# Varying a minibinder against Tetratricopeptide TPR-1

The target is Tetratricopeptide TPR-1 from flowering plants (Mesangiospermae), and this sequence may be one domain of it.

Target sequence: MNSPGFMFQERGELQDAMSAYTNATLIEPSYVPCKVLIGAMLSERGSNSLPVARTVLSDALRIEPTNRKAWYHLGMVHKNDGRIADAIDCLQAALMLEESDPVESFRSIV

The binder is an 80-residue minibinder.

Starting sequence: MNAIIKTLLEALLKLVEEQGDANSDIAKQLREILAKGDNYSMDEIEEVLKAVGERYFPGDGAKEFAETMLELAEFFAAVR

The predicted pose of the binder on its target:
């Protein structure tokens, strides 16, 4: 199923993306892209939201351990929390997943 | 219930449980809101966010947490 929310990445388009994620989540309660979006937004909102961001991103990775974006944002959460070693581990996992799927990276250029 | 709001509340409940507070008034409050489906109110969300902030963040951090989370919850609630 296409997820048109991924096509709108600017801030004004974020509301359209969230509407698409909300609809997908109603169909699939464990829909990982919604969890990743919330985690990403919370990871940028200041130090007091970092525990919530970590929880939701860790849950996303429990469901989909190969989710590149979840690893990236969890790495950012750990970095902003001063947990540099954990941040490096998460960011390396995100990098390894991009390298292990070079066809998808090549396709997004095309 | 808006699935983004539900996901946020479930994350908060998981955090509370990880702190060993699974039987706390805060955990019960979160579960009660989650059980309401579409019958929850944003006032209930605000109250539980303040309670989480007050329990886990010292000083002005409690208010900053509650305001940050409520701003995000209101933003998510406006999604159609």
């Amino acid at each position: 199923m296409n997820s048109p929310g991924f096509m709108f990445q600017e801030r004004g388009e974020l509301q359209d993306a969230m509407s698409a994620y909300t609809n997908a989540t109603l169909i699939e309660p464990s829909y990982v892209p919604c969890k990743v979006l919330i985690g990403a937004m919370l990871s940028e909102r200041g130090s007091n939201s970092l525990p919530v961001a970590r929880t939701v991103l860790s849950d996303a990775l429990r469901i989909e351990p190969t989710n590149r974006k979840a690893w990236y944002h969890l790495g950012m959460v750990h970095k902003n929390d001063g947990r540099i070693a954990d941040a490096i581990d998460c960011l390396q996992a995100a990098l390894m997943l991009e390298e292990s799927d070079p066809v998808e990276s090549f396709r997004s250029i095309v | 219930m808006n699935a983004i709001i539900k996901t946020l509340l479930e994350a908060l409940l998981k955090l509370v449980e990880e702190q060993g507070d699974a039987n706390s008034d805060i955990a019960k409050q979160l579960r009660e809101i989650l059980a309401k489906g579409d019958n929850y109110s944003m006032d209930e969300i605000e109250e539980v966010l303040k309670a989480v902030g007050e329990r886990y963040f010292p000083g002005d951090g409690a208010k900053e947490f509650a305001e940050t989370m409520l701003e995000l919850a209101e933003f998510f609630a406006a999604v159609r």

The site lies on the target's helices, mixing nonpolar residues such as Ile38, Met41, Leu42 and Val52 with polar ones such as Arg45, Asn48 and Thr55. The binder faces it mainly with helices 1 and 4. All structures and binding effects here are computed predictions rather than measurements.

Each variant is made from the running best, initially the starting design. Mutated residues always belong to the binder.

## E71D and L72R

Problem: In helix 4, Glu71 forms a salt bridge with target Arg45, and Leu72 rests against target Met41 and Leu42. Does the E71D/L72R variant bind more tightly than the running best?

Solution: No, it is predicted to bind far less tightly. No reliable pose emerges, but arginine plausibly suits this nonpolar patch poorly.

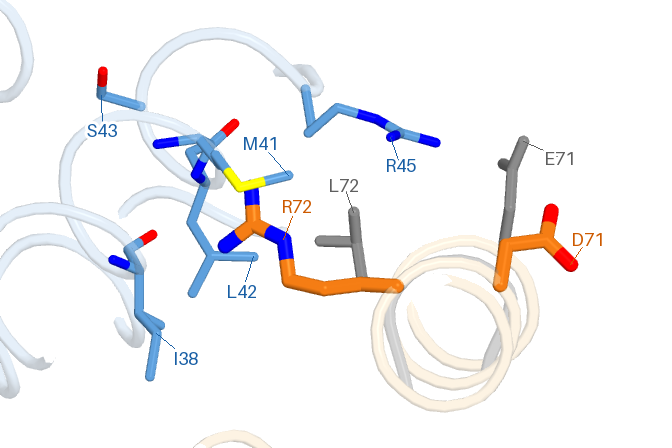
E71D and L72R overlaid on the earlier pose, with old side chains gray, new ones orange, and target residues, including Met41, Leu42 and Arg45, blue. These views use one predicted model apiece and draw its polar contacts as dashes; some don't hold up in repeat predictions, and the text doesn't count them.

## L72Y and F76W

Problem: Leu72 touches target Met41 and Leu42, while Phe76, a turn along, covers target Met18, Ile38 and Met41. Does L72Y with F76W give better affinity than the running best has?

Solution: No, predicted affinity is poorer. The binder's placement is uncertain, though the larger side chains may crowd this surface.

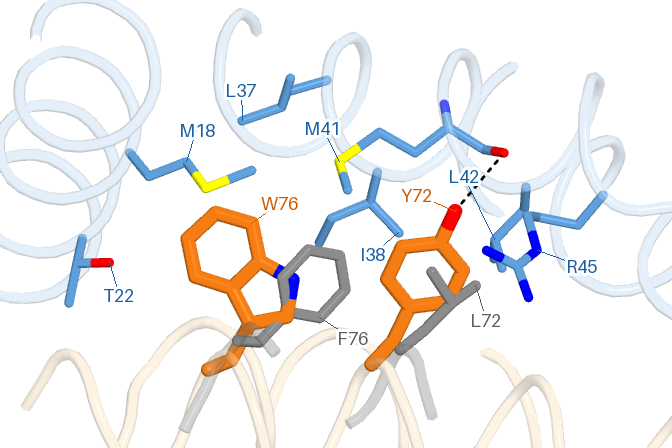
L72Y and F76W near target Met18, Ile38, Met41 and Leu42.

## L15V and E18G

Problem: In helix 1, Leu15 lies against target Pro51 and Val52, and Glu18 grazes target Arg54 and Thr55. Should the L15V/E18G variant bind worse than the running best?

Solution: Yes, it is expected to bind worse. Its contacts are unresolved, but valine has less reach, and glycine may loosen the helix.

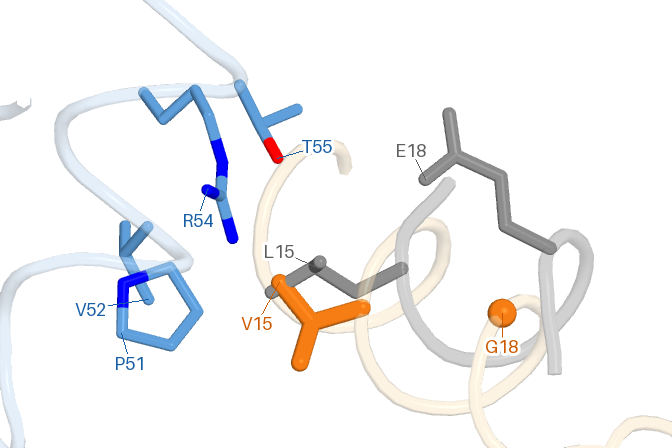
L15V and E18G near target Pro51, Val52, Arg54 and Thr55.

## E71R and L72A

Problem: Glu71 pairs with target Arg45, and Leu72 meets target Met41 and Leu42. Does the E71R/L72A variant bind more tightly than the running best?

Solution: No, far less tightly in the prediction, with no dependable pose. Arginine could repel Arg45, and alanine could leave the nonpolar patch uncovered.

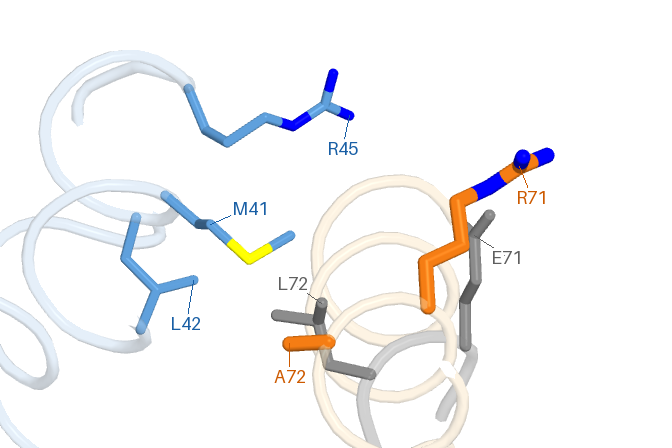
E71R and L72A near target Met41, Leu42 and Arg45.

## R80K

Problem: Arg80, the binder's last residue, has no lasting contact with the target. Does R80K improve on the running best's affinity?

Solution: No, computed affinity is about equal. Lysine also finds no steady partner, which likely explains the tie. Elsewhere, binder Leu12 settles against target Val52. The mutation is not kept.

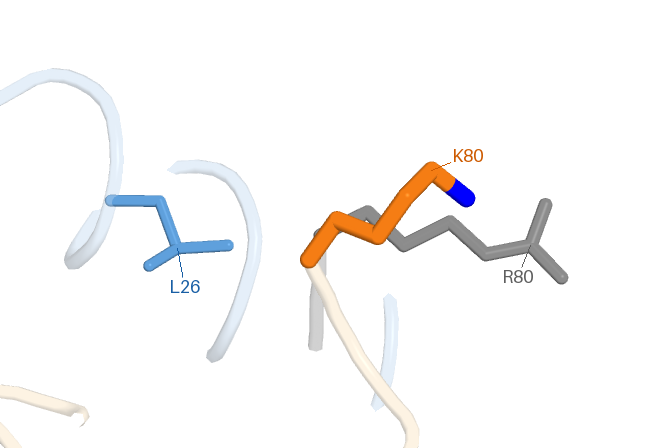
R80K near target Leu26, with the old binder overlaid on the new pose.

## F57I and L72R

Problem: Loop residue Phe57 leans on target Asn48, and Leu72 on target Met41 and Leu42. Should the F57I/L72R variant bind worse than the running best?

Solution: Yes, it is predicted to bind far worse, and it cannot be placed reliably. Both L72R variants fare badly, which casts suspicion on arginine, although neither isolates it.

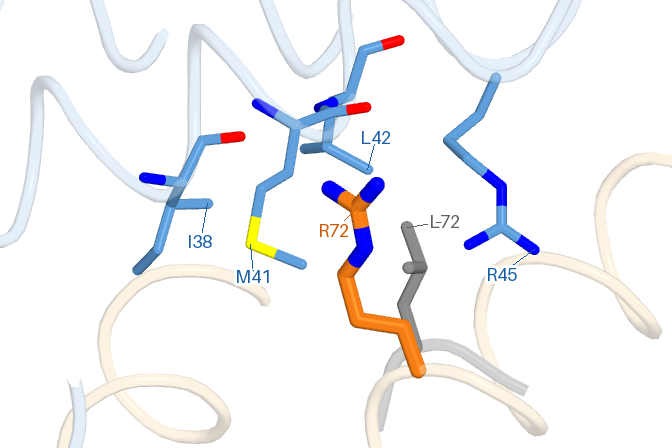
L72R overlaid on the earlier pose, near target Ile38, Met41, Leu42 and Arg45.

## L15R and E18D

Problem: Leu15 contacts target Pro51 and Val52, while Glu18 skims target Arg54 and Thr55. Does the L15R/E18D variant bind more tightly than the running best?

Solution: No, modelled binding is far weaker. The pose is uncertain, but a charge against proline and valine is probably costly, and the shorter aspartate may contribute.

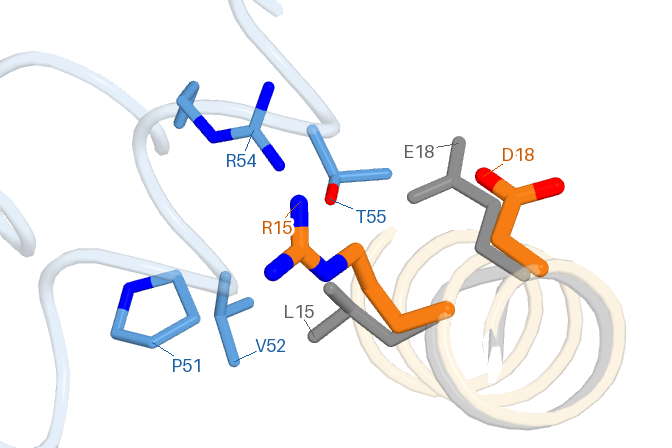
L15R and E18D overlaid on the earlier pose, near target Pro51, Val52, Arg54 and Thr55.

## L72Q

Problem: Leu72 sits against target Met41 and Leu42. Does L72Q alone give better affinity than the running best has?

Solution: No, predicted affinity is poorer, with no trustworthy pose. This single mutation suggests that the patch prefers nonpolar leucine even to an uncharged polar residue of similar size.

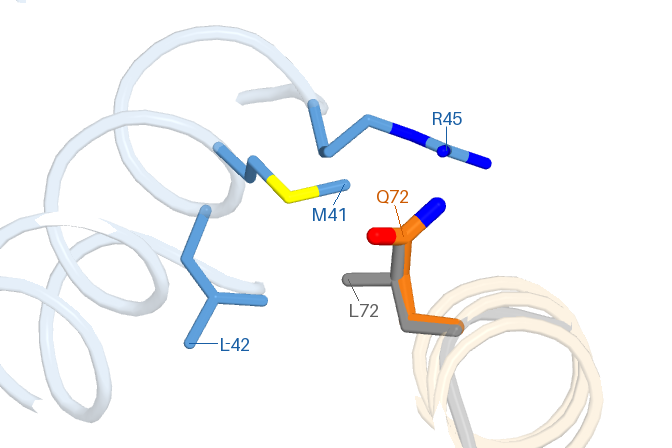
L72Q overlaid on the earlier pose, near target Met41, Leu42 and Arg45.

## G61A

Problem: In helix 4, the backbone of Gly61 hydrogen-bonds to target Asn48. Should the G61A variant bind worse than the running best?

Solution: No, it is expected to bind about the same. Alanine only brushes Asn48, so the lost hydrogen bond seems to matter little.

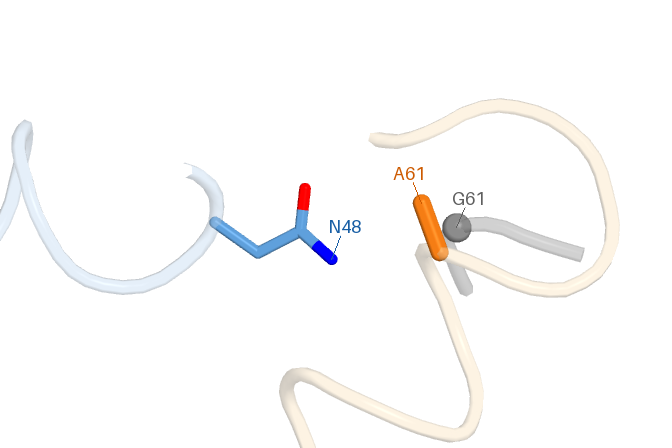
G61A beside target Asn48.

## E18Q

Problem: Glu18 makes glancing contact with target Arg54 and Thr55. Does the E18Q variant bind more tightly than the running best?

Solution: No, it is predicted to bind about as tightly. Glutamine holds no steady contact, suggesting that the charge here adds little in this design.

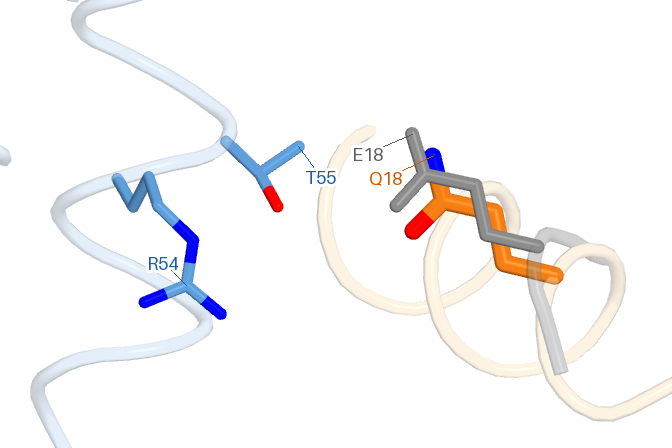
E18Q near target Arg54 and Thr55.

## A3L and L12S

Problem: In helix 1, Ala3 nestles against target Thr25, and Leu12 just reaches target Val52. Does A3L with L12S give better affinity than the running best has?

Solution: No, computed affinity is poorer, and the new contacts are unclear. Leucine may crowd Thr25, or serine may remove useful nonpolar packing.

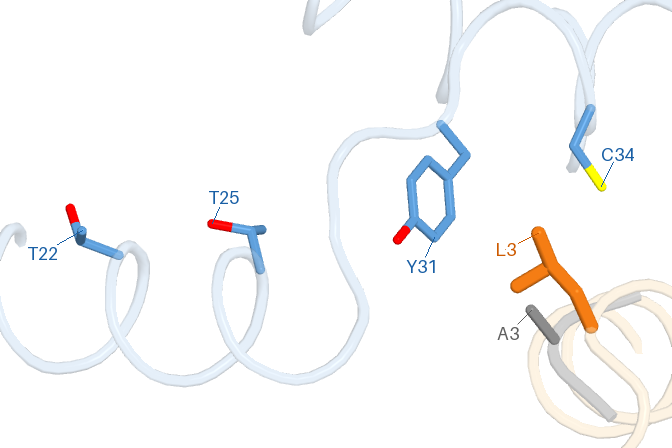
A3L near target Thr22, Thr25, Tyr31 and Cys34.

## F75M and V79I

Problem: Phe75 in helix 4 touches target Leu14 and Met18, and loop residue Val79 touches target Met18 and Ser19. Should the F75M/V79I variant bind worse than the running best?

Solution: No, predicted binding is about the same. Met75 meets target Met41, while Ile79 has no stable partner. Binder Phe76 loses target Met18, and binder Phe57 gains target Pro51. These shifts may offset each other. The starting design remains the running best.

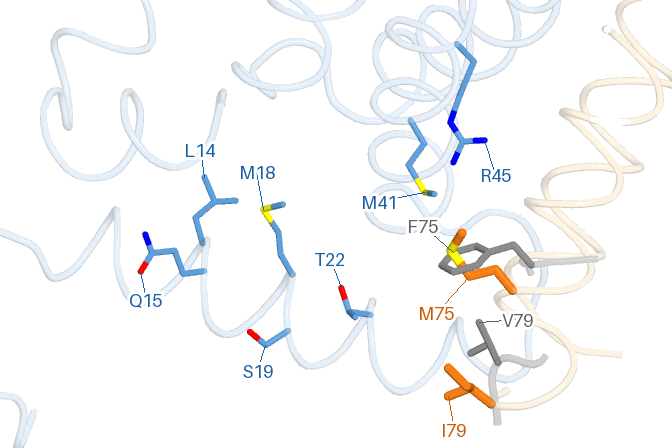
F75M and V79I near target Leu14, Met18, Ser19 and Met41.

## I4N and G61Y

Problem: Ile4 in helix 1 lies against target Cys34 and Ile38, and the Gly61 backbone hydrogen-bonds to target Asn48. Does the I4N/G61Y variant bind more tightly than the running best?

Solution: No, it is predicted to bind less tightly, and its pose is unsettled. Asparagine may be too polar for those nonpolar neighbours, or tyrosine too bulky for glycine's place.

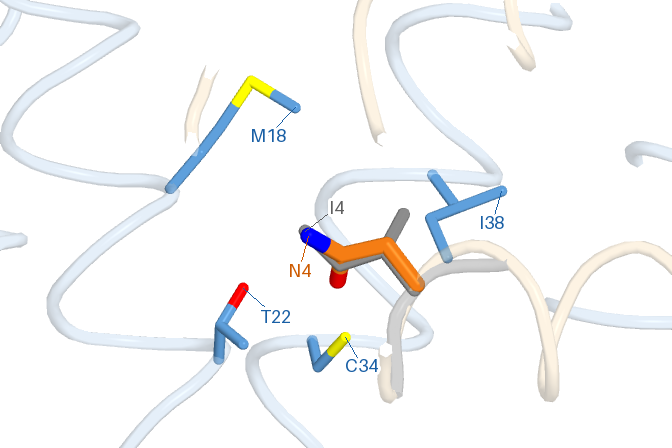
I4N overlaid on the earlier pose, near target Met18, Thr22, Cys34 and Ile38.

## L15F

Problem: Leu15 rests on target Pro51 and Val52. Does L15F give better affinity than the running best has?

Solution: Yes, predicted affinity is far better, and this variant becomes the running best. Phenylalanine keeps both partners and reaches target Thr55, so it probably covers this patch more fully. Binder Glu18 now lies against Thr55 and hydrogen-bonds to it, and binder Leu12 closes on Val52. Binder Gly61 loses its hydrogen bond to target Asn48.

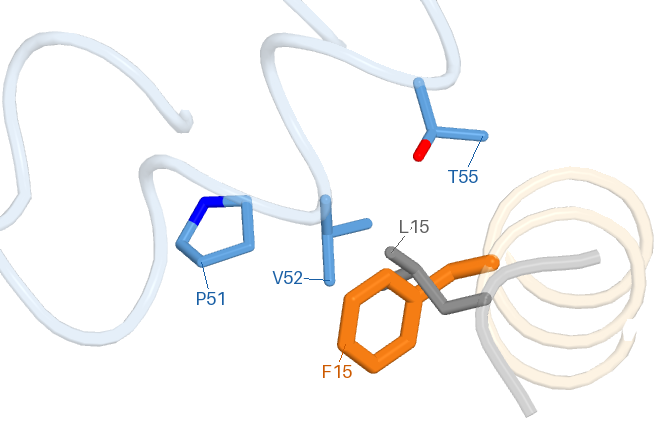
L15F near target Pro51, Val52 and Thr55.

## F15M and F75L

Problem: Phe15 covers target Pro51, Val52 and Thr55, while Phe75 now meets target Met18 and Met41. Should the F15M/F75L variant bind worse than the running best?

Solution: No, it is expected to bind about the same, and it is not kept. Met15 retains the same partners, hinting that nonpolar reach matters more than a ring. Leu75 only grazes target Gln15, Met18 and Met41. Binder Gly61 regains its hydrogen bond, and binder Glu18 sits less snugly on Thr55.

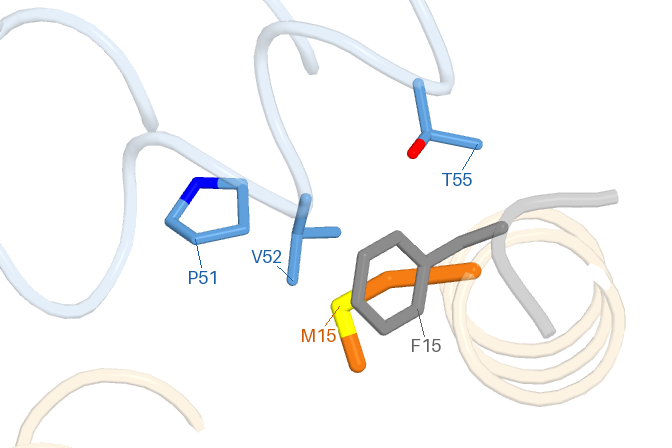
F15M near target Pro51, Val52 and Thr55.

## I4L and F75E

Problem: Ile4 contacts target Thr22, Cys34 and Ile38, and Phe75 rests on target Met18 and Met41. Does the I4L/F75E variant bind more tightly than the running best?

Solution: Yes, modelled binding is tighter, and both mutations carry forward. Leu4 lightly touches target Leu37 and Ile38, while Glu75 forms a salt bridge with target Arg45. That charge pair is a plausible reason, but neither mutation is tested alone.

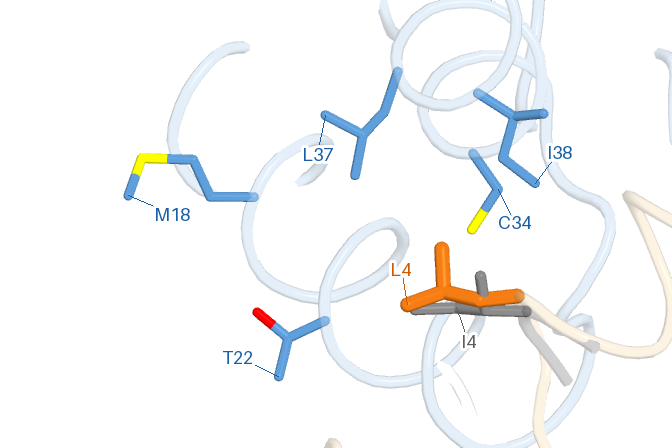
I4L near target Thr22, Cys34, Leu37 and Ile38.

## F65Q and E75W

Problem: In helix 4, Phe65 sits against target Asn48 and Val52, and Glu75 pairs with target Arg45. Does F65Q with E75W give better affinity than the running best has?

Solution: No, computed affinity is far poorer. Gln65 keeps Asn48 and hydrogen-bonds to target Ser49, while Trp75 spreads over target Leu14, Gln15, Met18 and Met41. These gains apparently cannot replace the phenylalanine on Val52, the salt bridge, or both. Binder Lys14 also stops resting on target Asp59.

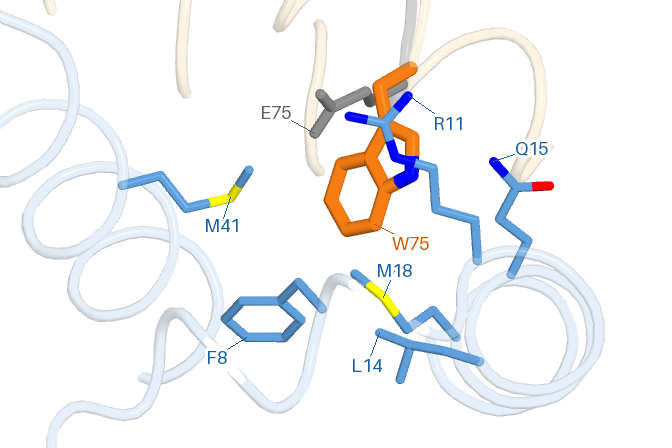
E75W near target Leu14, Gln15, Met18 and Met41, with the old binder overlaid on the new pose.

## L12I and R80N

Problem: Leu12 leans on target Val52, and Arg80 has no stable partner on the target. Should the L12I/R80N variant bind worse than the running best?

Solution: No, it is predicted to bind better and becomes the running best. Ile12 stays on Val52, Asn80 brushes target Ser19, and binder Met69 picks up target Ser49. These small shifts do not clearly explain the gain or show which mutation supplies it.

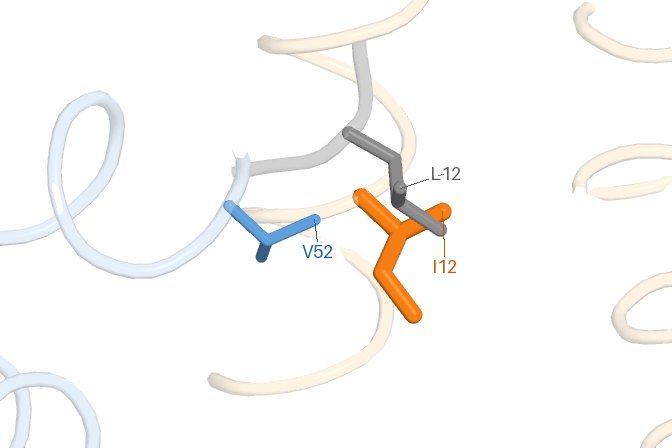
L12I beside target Val52.

## E18N

Problem: Glu18 lies against target Thr55 and hydrogen-bonds to it. Does the E18N variant bind more tightly than the running best?

Solution: No, about as tightly in the prediction, so glutamate stays. The shorter asparagine only skims Thr55, and binder Lys14 no longer rests on target Asp59. The tie suggests that the hydrogen bond contributes little.

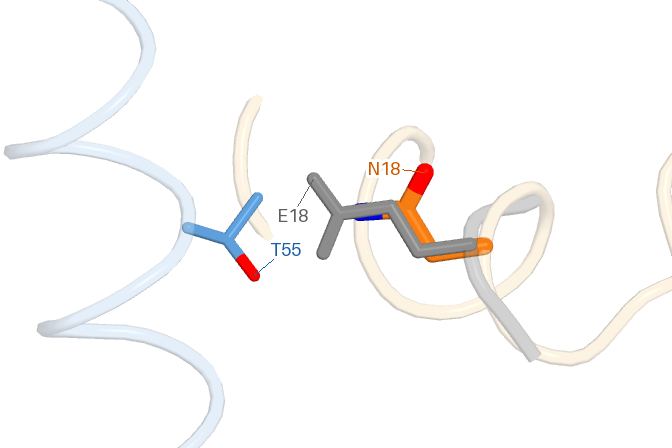
E18N beside target Thr55.

## The final design: I4L, L12I, L15F, F75E and R80N

The overall best carries these five mutations. It is predicted to bind far better than the starting design, with a confidently modelled interface.

Final sequence: MNALIKTLLEAILKFVEEQGDANSDIAKQLREILAKGDNYSMDEIEEVLKAVGERYFPGDGAKEFAETMLELAEEFAAVN

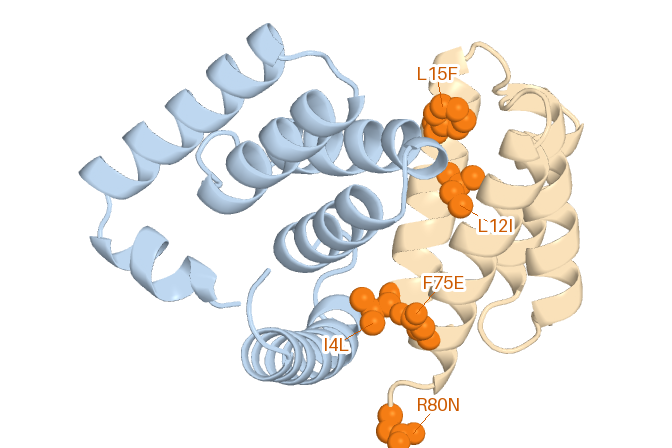
The whole final complex, with the target pale blue, the binder pale orange, and the side chains that differ from the start as orange spheres.

## What this target wants from a binder

In helix 1, the predictions favor a long nonpolar side chain at binder position 15, spanning target Pro51, Val52 and Thr55. Phenylalanine has the clearest support, and methionine may serve too. Leu4 and Ile12 add nonpolar contacts nearby.

In helix 4, they favor leucine at 72, against target Met41 and Leu42, since every variant that replaces it is predicted to bind worse. The best design also keeps Phe65 and Phe76 and offers Glu75 to target Arg45, though that evidence comes from paired mutations. Binder positions 18, 61 and 80 tolerate modest changes.

The predictions argue against glutamine at 72. Less directly, they argue against arginine at 15 or 72, shrinking either residue, enlarging 72 and 76 together, and placing polar side chains at 4, 12 or 65.